Designing a nanobody against a metal-sulfur cluster assembly factor

A cysteine lies on a β-strand of this target, a metal-sulfur cluster assembly factor from an Opitutaceae bacterium. Around it spreads a site made mostly of strands, where polar side chains mingle with nonpolar ones.

The target's sequence is MNDDSVPQPVPTPELILRALHRLIDPEVGVNVVDLGMIADVNVNAEGVATICIAPTSAGCPMQDVLADGARALVGNLHGITSVEVHFIYSPPWTPDRITPAGREALNHPR

The binder, a nanobody, starts as QVQLVESGGGLVQPGRSLRLSCAASGYTVGFSRSAWYRQAPGKQRELVASISRGGSTDYADSVKGRFTISRDNGKNTVYLQMNSLKPEDTAVYYCNVMRDVYWGQGTQVTVSS

Predicted complex (target, then binder):
Amino acid sequence: MNDDSVPQPVPTPELILRALHRLIDPEVGVNVVDLGMIADVNVNAEGVATICIAPTSAGCPMQDVLADGARALVGNLHGITSVEVHFIYSPPWTPDRITPAGREALNHPR
Amino acid sequence: QVQLVESGGGLVQPGRSLRLSCAASGYTVGFSRSAWYRQAPGKQRELVASISRGGSTDYADSVKGRFTISRDNGKNTVYLQMNSLKPEDTAVYYCNVMRDVYWGQGTQVTVSS
């Protein structure tokens, strides 16, 4: 039996985060999850995903690019009907939020 | 389209208890952190209690031991049990989710003899 025979109404927050690993911060060249920029993720029963992004710097002009990328990646997940992206500044992003994989990527640039 | 509706506020005498409820729609309570804030007249809004996705709780020093945050994922509702109420607890209490993005309209709690 394959997944097409079992209803999959909404993805979990974990699946949404996995999709967001494909979103690269264009100023840093590392994905937003490993940079610790994803502050919160929620999805409701209707498939509306809400994503809170803590930008690494206030006033970054790349926020629209990040929001559009998040909407595209998460919006392609089965069961998602729309994606809301919010930029938050409290608590602010700090370098302590960078994951070990993010630190590895920063230390070995291409 | 996220809606948070607080209820359970009222006027009570010192030493009594109240239980606040925050019914959520458009948002899945069990997937994220939820919080209660309060704002007394002339004061800044302050965090009262929070509960993480994993169930870890945190409290303001002024309410530790008296207040308990909890949730019921089946009812998609967050609660604040407030015991041993004091006049200093008088405030509008707000439910909050998704960091600072979504807020309820608030419910008034007044502790007075």

Every structure here is computed, and every verdict on binding comes from those models, with nothing measured. Residues are numbered sequentially along each chain, without an antibody scheme. Each mutant is made from the best binder so far, the incumbent, and compared with it.

In the binder's first loop, CDR1, the backbone of Gly26 hydrogen-bonds to the target's Asn44. What does Gly26 to Ala do? It is predicted to weaken binding greatly, and the mutant cannot be placed reliably on the target. Glycine may allow a backbone shape that even a methyl group disfavors.

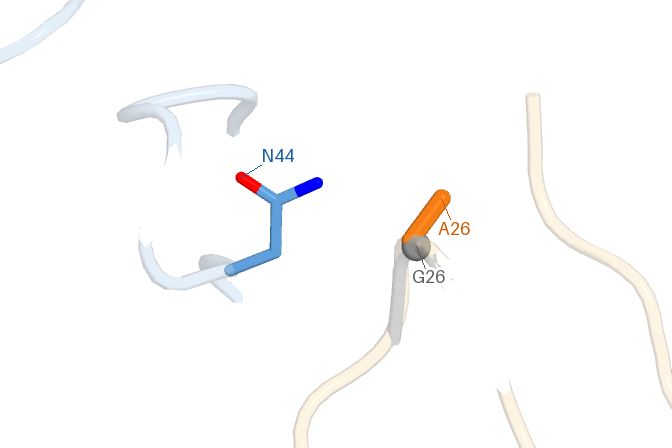
Gly26 to Ala beside target Asn44, with the old residue in gray, the new in orange and the target in blue. Each close-up shows one of several predicted models, with close polar atoms joined by dashes; the text counts only contacts that most of the models share.

Over in CDR3, Val101 rests against the target's His86. How does Val101 to Phe fare? It gives a far poorer predicted binder, with no dependable model of the complex. The ring may need more room than this spot offers.

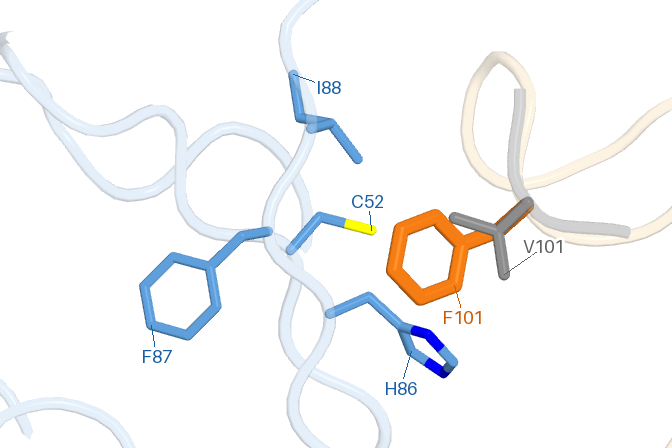
Val101 to Phe, laid onto the earlier design's pose, with target Cys52, His86, Phe87 and Ile88.

Its neighbor Tyr102 hydrogen-bonds to the target's Glu84 and His86. What should we expect from Tyr102 to Leu? Predicted binding falls sharply, and the binder's position becomes uncertain. A leucine side chain can make neither bond, which is a plausible cause.

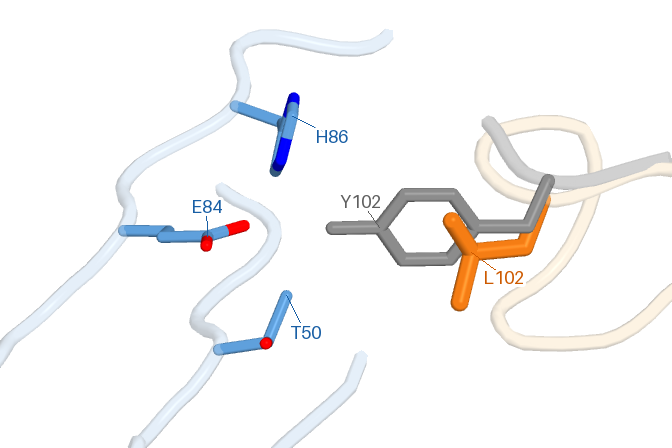
Tyr102 to Leu, laid onto the earlier design's pose, with target Thr50, Glu84 and His86.

Arg53 in CDR2 lies against the target's Pro13 and forms a salt bridge with its Glu14. What comes of Arg53 to Lys? The mutation is expected to hurt, though less than the earlier ones, and it yields no trustworthy pose. Since the charge is kept, arginine's reach or flat end group may be what matters.

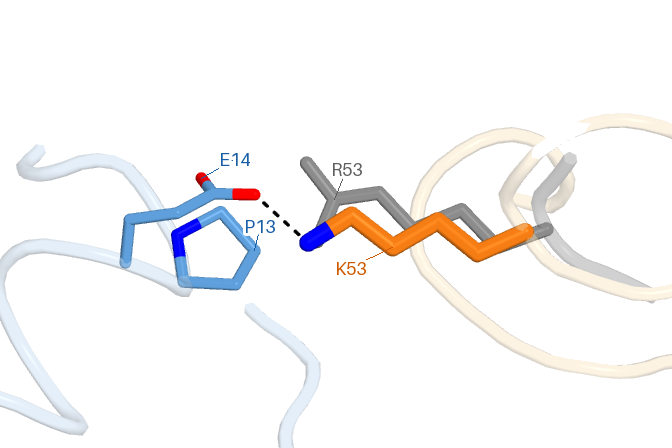
Arg53 to Lys with target Pro13 and Glu14.

Met98 in CDR3 nestles among the target's Asp40, Val41, Asn42, Thr50 and that cysteine, Cys52. How does this patch take Met98 to Gln? The mutant is a much poorer predicted binder and finds no convincing placement. The two side chains are similar in length, so the patch probably prefers a nonpolar thioether to an amide that is costly to take out of water.

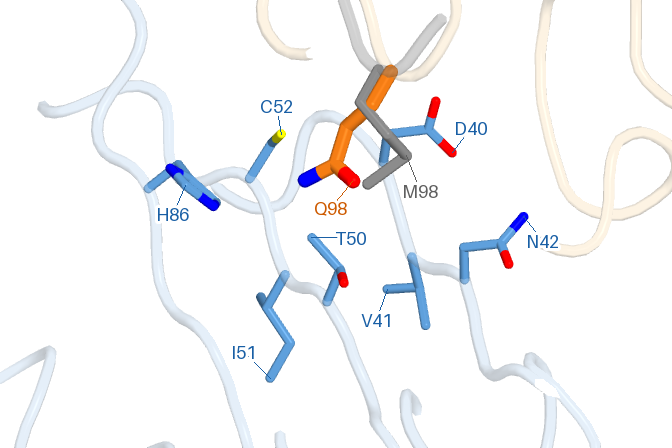
Met98 to Gln, laid onto the earlier design's pose, among target residues including Asp40, Asn42, Thr50 and Cys52.

Back in CDR1, Tyr27 leans on the target's Asn42. Which way does Tyr27 to Leu move things? It is predicted to strengthen binding, and this mutant replaces the starting design as the incumbent. Leu27 only grazes the target's Asn42 and Asn44, but contacts shift along the loop. The binder's Arg33 gains a backbone hydrogen bond to target Asp40, while the binder's Ser32 settles against Asn42 and loses its bonds to Asp40 and the backbone of target Val41. The benefit may come from how the whole loop sits.

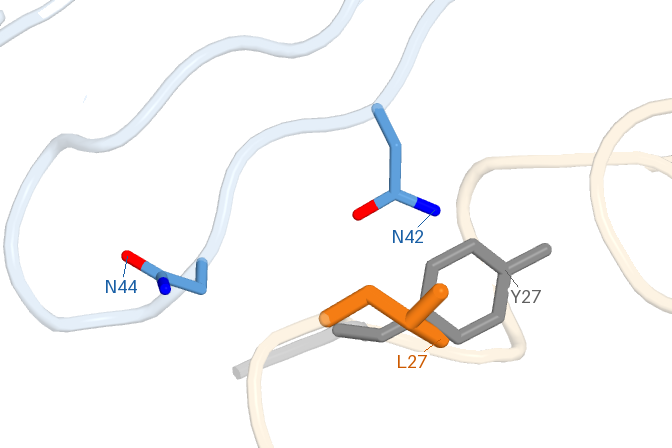
Tyr27 to Leu with target Asn42 and Asn44.

Given that light touch on the two asparagines, what happens with Leu27 to Ala? Modelled binding weakens greatly, and no reliable complex emerges. Leucine's bulk may support the loop's shape even though it meets little of the target.

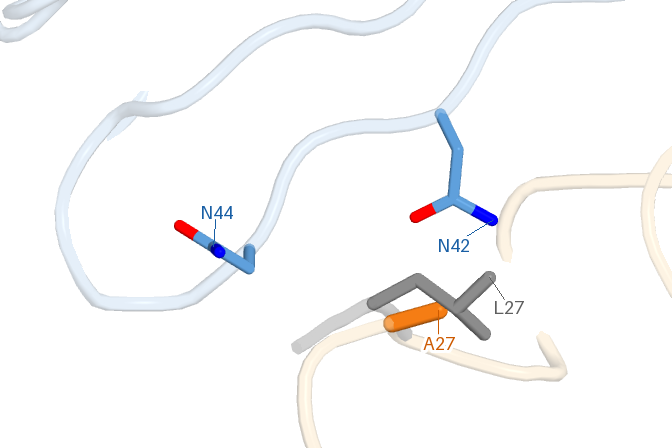
Leu27 to Ala with target Asn42 and Asn44.

Phe31 in CDR1 covers the target's Pro13, Asn42 and Val43. Arg99 in CDR3 touches the target's Ile88 and lies near its Arg97, another positive charge. What do Phe31 to Tyr and Arg99 to Trp do together? They make a far better predicted binder, and both join Leu27 in the new incumbent. Tyr31 keeps a ring on Pro13 and Val43. Trp99 spreads over the target's Ala39, Asp40, Ile88 and Pro91 and hydrogen-bonds to the Ala39 backbone, while the binder's Ser32 trades its packing on Asn42 for a renewed bond to Asp40. Broader packing and relief of charge repulsion could explain the gain, but neither mutation is tested alone.

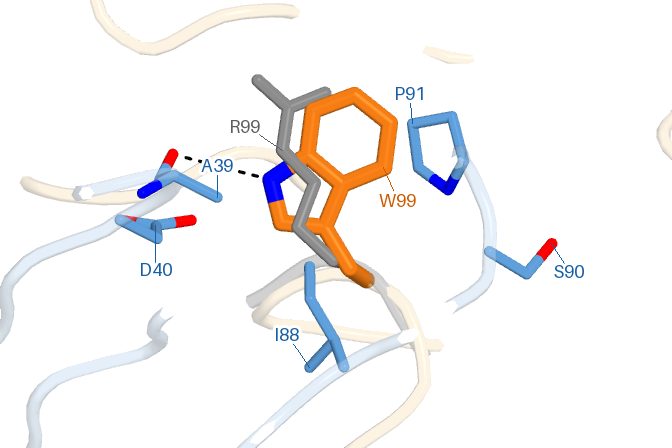
Arg99 to Trp with target Ala39, Asp40, Ile88, Ser90 and Pro91.

The binder's Thr28 hydrogen-bonds through its backbone to target Asn42 and through its side chain to the backbone of target Val43. With Tyr31 resting on Pro13 and Val43, what follows from Thr28 to Ile plus Tyr31 to Lys? The pair is expected to hurt badly, and it leaves the binding mode unresolved. Losing either the threonine hydroxyl or the ring could be responsible.

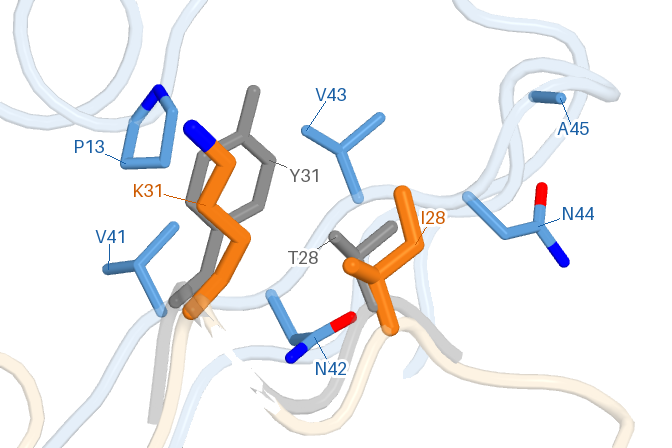
Thr28 to Ile and Tyr31 to Lys with target Pro13 and Val41 through Ala45.

Asp100 in CDR3 touches the target's Ser90 and hydrogen-bonds to its backbone. What if Asp100 to Asn is combined with Tyr31 to Arg, at the contact with Pro13 and Val43? Predicted binding is much weaker, with no pose firm enough to interpret. The mutant loses an aromatic ring and becomes more positive, and these effects cannot be separated here.

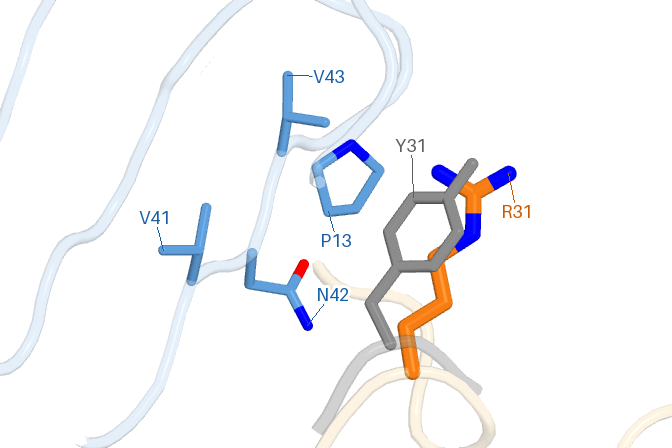
Tyr31 to Arg with target Pro13, Val41, Asn42 and Val43.

And Asp100 to Leu by itself, at that same contact with Ser90? This is a far poorer predicted binder. Leu100 still touches the target's Ser90, but the hydrogen bond is gone, which suggests that the polar interaction matters more than simple contact.

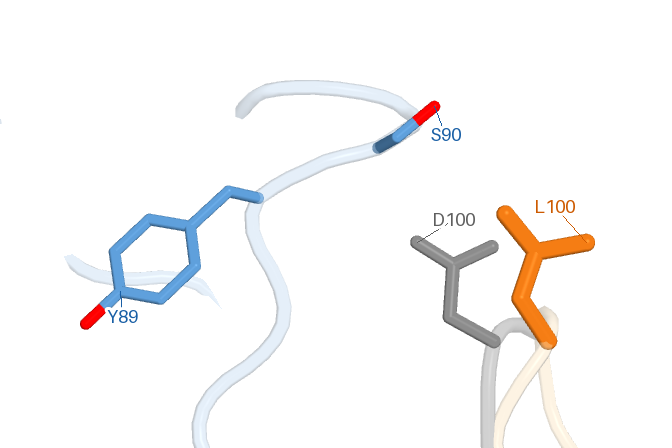
Asp100 to Leu with target Tyr89 and Ser90.

What does Tyr31 to Asn do alone, exchanging the ring on the target's Pro13 and Val43 for a small amide? It is predicted to weaken binding severely. Asn31 touches target Pro13 and Asn42 and hydrogen-bonds to the Val43 backbone. The binder's Leu27 also closes onto Asn42, and its Ser32 bonds to the backbone of target Val41. These additions apparently cannot make up for the ring's nonpolar packing.

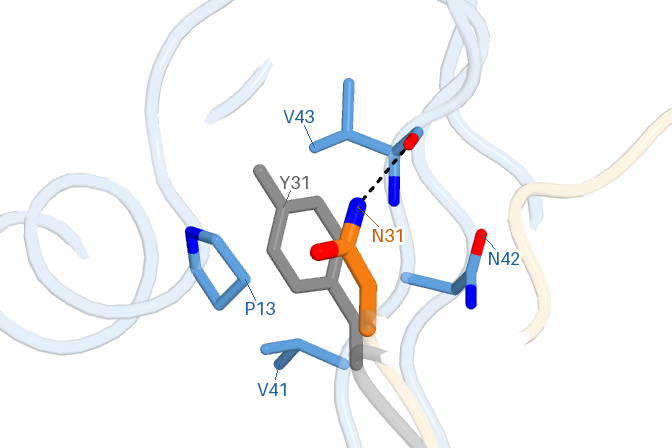
Tyr31 to Asn with target Pro13, Val41, Asn42 and Val43.

In CDR3, Trp99 spans the target's Ala39, Asp40, Ile88 and Pro91, and Val101 meets its His86. Where do Trp99 to Lys and Val101 to Met lead? They lead to a large loss in predicted binding. Lys99 keeps only the contact with Pro91, while Met101 reaches both His86 and target Cys52. Elsewhere in the binder, Met98 leaves Cys52, and Arg33 and Tyr102 lose their bonds to target Asp40 and Glu84, respectively. Removing the indole is a likely cost, though Met101 may also crowd Met98.

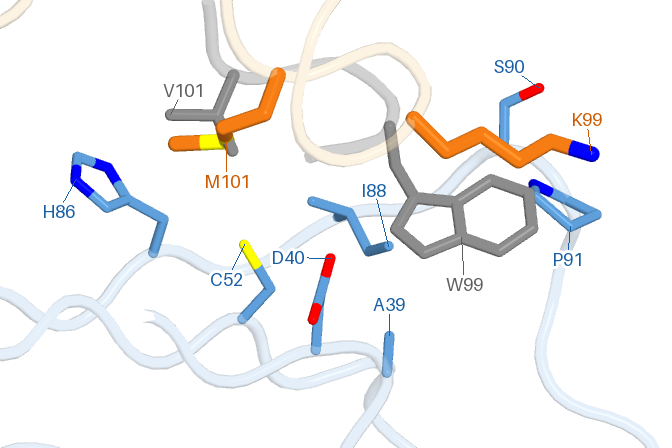
Trp99 to Lys and Val101 to Met with target residues including Ala39, Cys52, His86, Ile88 and Pro91.

Leu27 still only brushes the target's Asn42 and Asn44. With Tyr31 and Trp99 now in the binder, what does the reversal, Leu27 to Tyr, bring? It gives a poorer predicted binder. The ring returns to Asn42, and the binder's Ser32 regains its bond to the backbone of target Val41. But the binder's Arg33 loses its bond to target Asp40, Trp99 comes off Asp40, and Met98 comes off Val41. Again, position 27 seems to act through the seating of other residues.

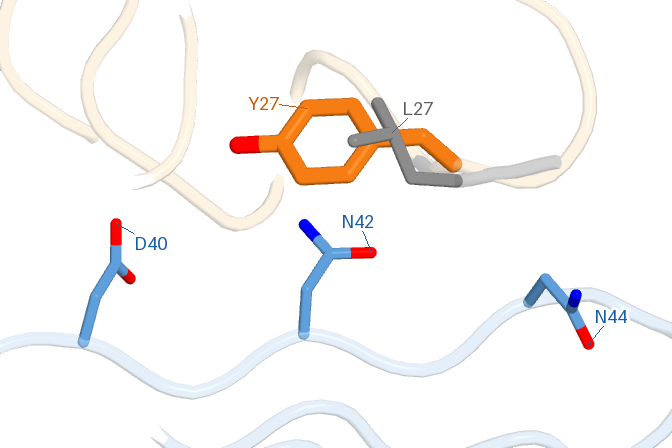
Leu27 to Tyr with target Asp40, Asn42 and Asn44.

Recall that Thr28 bonds to the target's Asn42 and Val43. What is the effect of Thr28 to Val, which swaps the hydroxyl for a methyl? Predicted binding is about the same, and the incumbent stays. Val28 keeps the backbone bond to Asn42 and loses the side-chain bond to Val43, so the latter appears to contribute little.

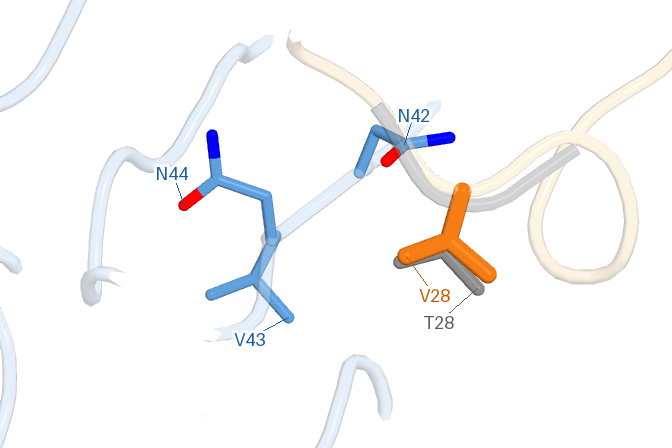
Thr28 to Val with target Asn42, Val43 and Asn44.

What about Thr28 to Ile at that same spot, together with Arg33 to His, where the binder's backbone bonds to target Asp40? The pair is expected to make little difference, and it is not carried forward. Both backbone bonds survive, and Ile28 adds a contact with target Asn44. Contacts made by the backbone can tolerate new side chains. The result also points toward Lys31 as the trouble in the earlier pairing with Ile28.

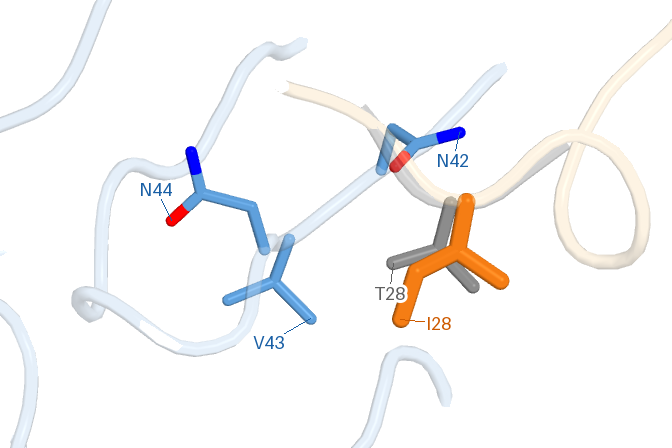
Thr28 to Ile with target Asn42, Val43 and Asn44.

Returning to the ring on the target's Pro13 and Val43, how does Tyr31 to Thr turn out? The mutant is a much poorer predicted binder. Thr31 touches Pro13 and hydrogen-bonds to target Asn42, but no longer covers Val43. The binder's Leu27 gains contact with Asn42, while its Trp99 loses contact with target Asp40. As with asparagine, a small polar group seems a poor substitute for a broad ring.

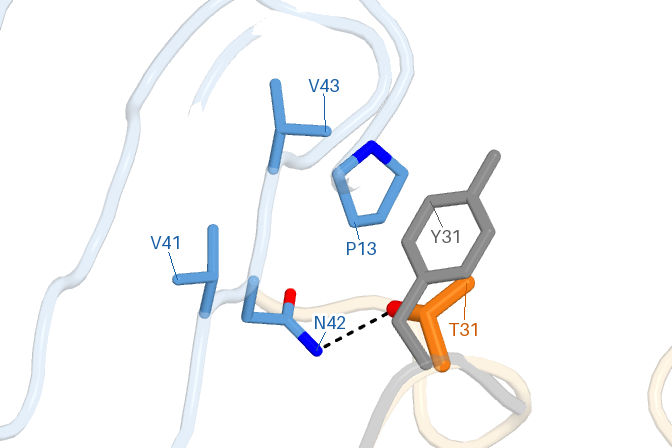
Tyr31 to Thr with target Pro13, Val41, Asn42 and Val43.

Thr28 holds the target's Asn42 and Val43, and Met98 fills the patch beside its Cys52. What results from Thr28 to Val with Met98 to Asn? Together they are predicted to weaken binding greatly. Val28 keeps its backbone bond. Asn98 hydrogen-bonds to target Asp40 and Thr50 and touches Asn42, but loses Val41 and Cys52. The binder's Gln1, Val2 and Gly26 make new contacts with target Glu46, Asn44 and Ala45, respectively, while its Gly26, Ser32 and Trp99 lose their bonds to Asn44, Asp40 and Ala39. Since Val28 alone changes little, Asn98 is the likely cause, probably through lost nonpolar packing, as with glutamine.

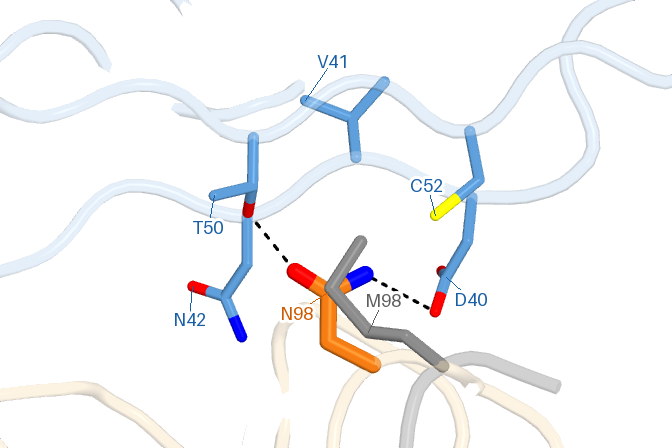
Met98 to Asn with target Asp40, Val41, Asn42, Thr50 and Cys52.

The best design overall therefore carries Tyr27 to Leu, Phe31 to Tyr and Arg99 to Trp. It is a far better predicted binder than the starting design, and its interface is modelled with confidence.

Its sequence is QVQLVESGGGLVQPGRSLRLSCAASGLTVGYSRSAWYRQAPGKQRELVASISRGGSTDYADSVKGRFTISRDNGKNTVYLQMNSLKPEDTAVYYCNVMWDVYWGQGTQVTVSS

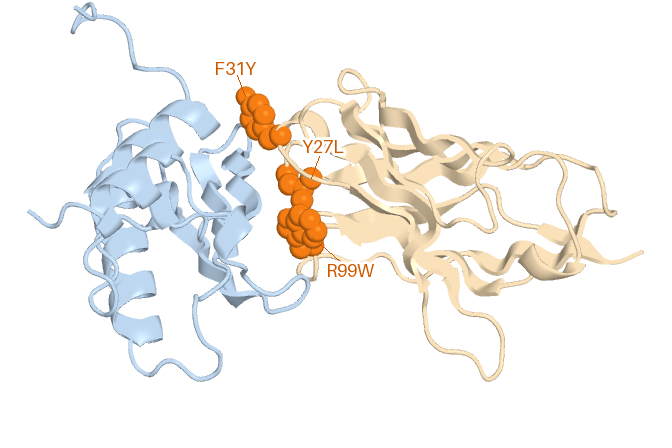
The whole final complex, with the target in pale blue, the binder in pale orange and the side chains that differ from the start as orange spheres.

So what does this target want from a binder? The predictions favor substantial packing at three binder positions: an aromatic ring at 31 over the target's Pro13 and Val43, methionine at 98 beside its Cys52, and tryptophan at 99 across its Ala39, Asp40, Ile88 and Pro91. Around these, they favor hydrogen bonds from the binder's Asp100 to target Ser90 and from its Tyr102 to target Glu84. They also prefer a binder with glycine at 26, leucine at 27, arginine at 53 and a compact valine at 101. Binder positions 28 and 33, which bond through their backbones, appear to allow some choice.

The changes to avoid, by these predictions, are alanine at 26 or 27, a bulky ring at 101, and leucine in place of the hydrogen-bonding side chains at 100 and 102. Above all, the models disfavor polar or charged replacements for the packing side chains at 31, 98 and 99, even when those replacements bring new hydrogen bonds.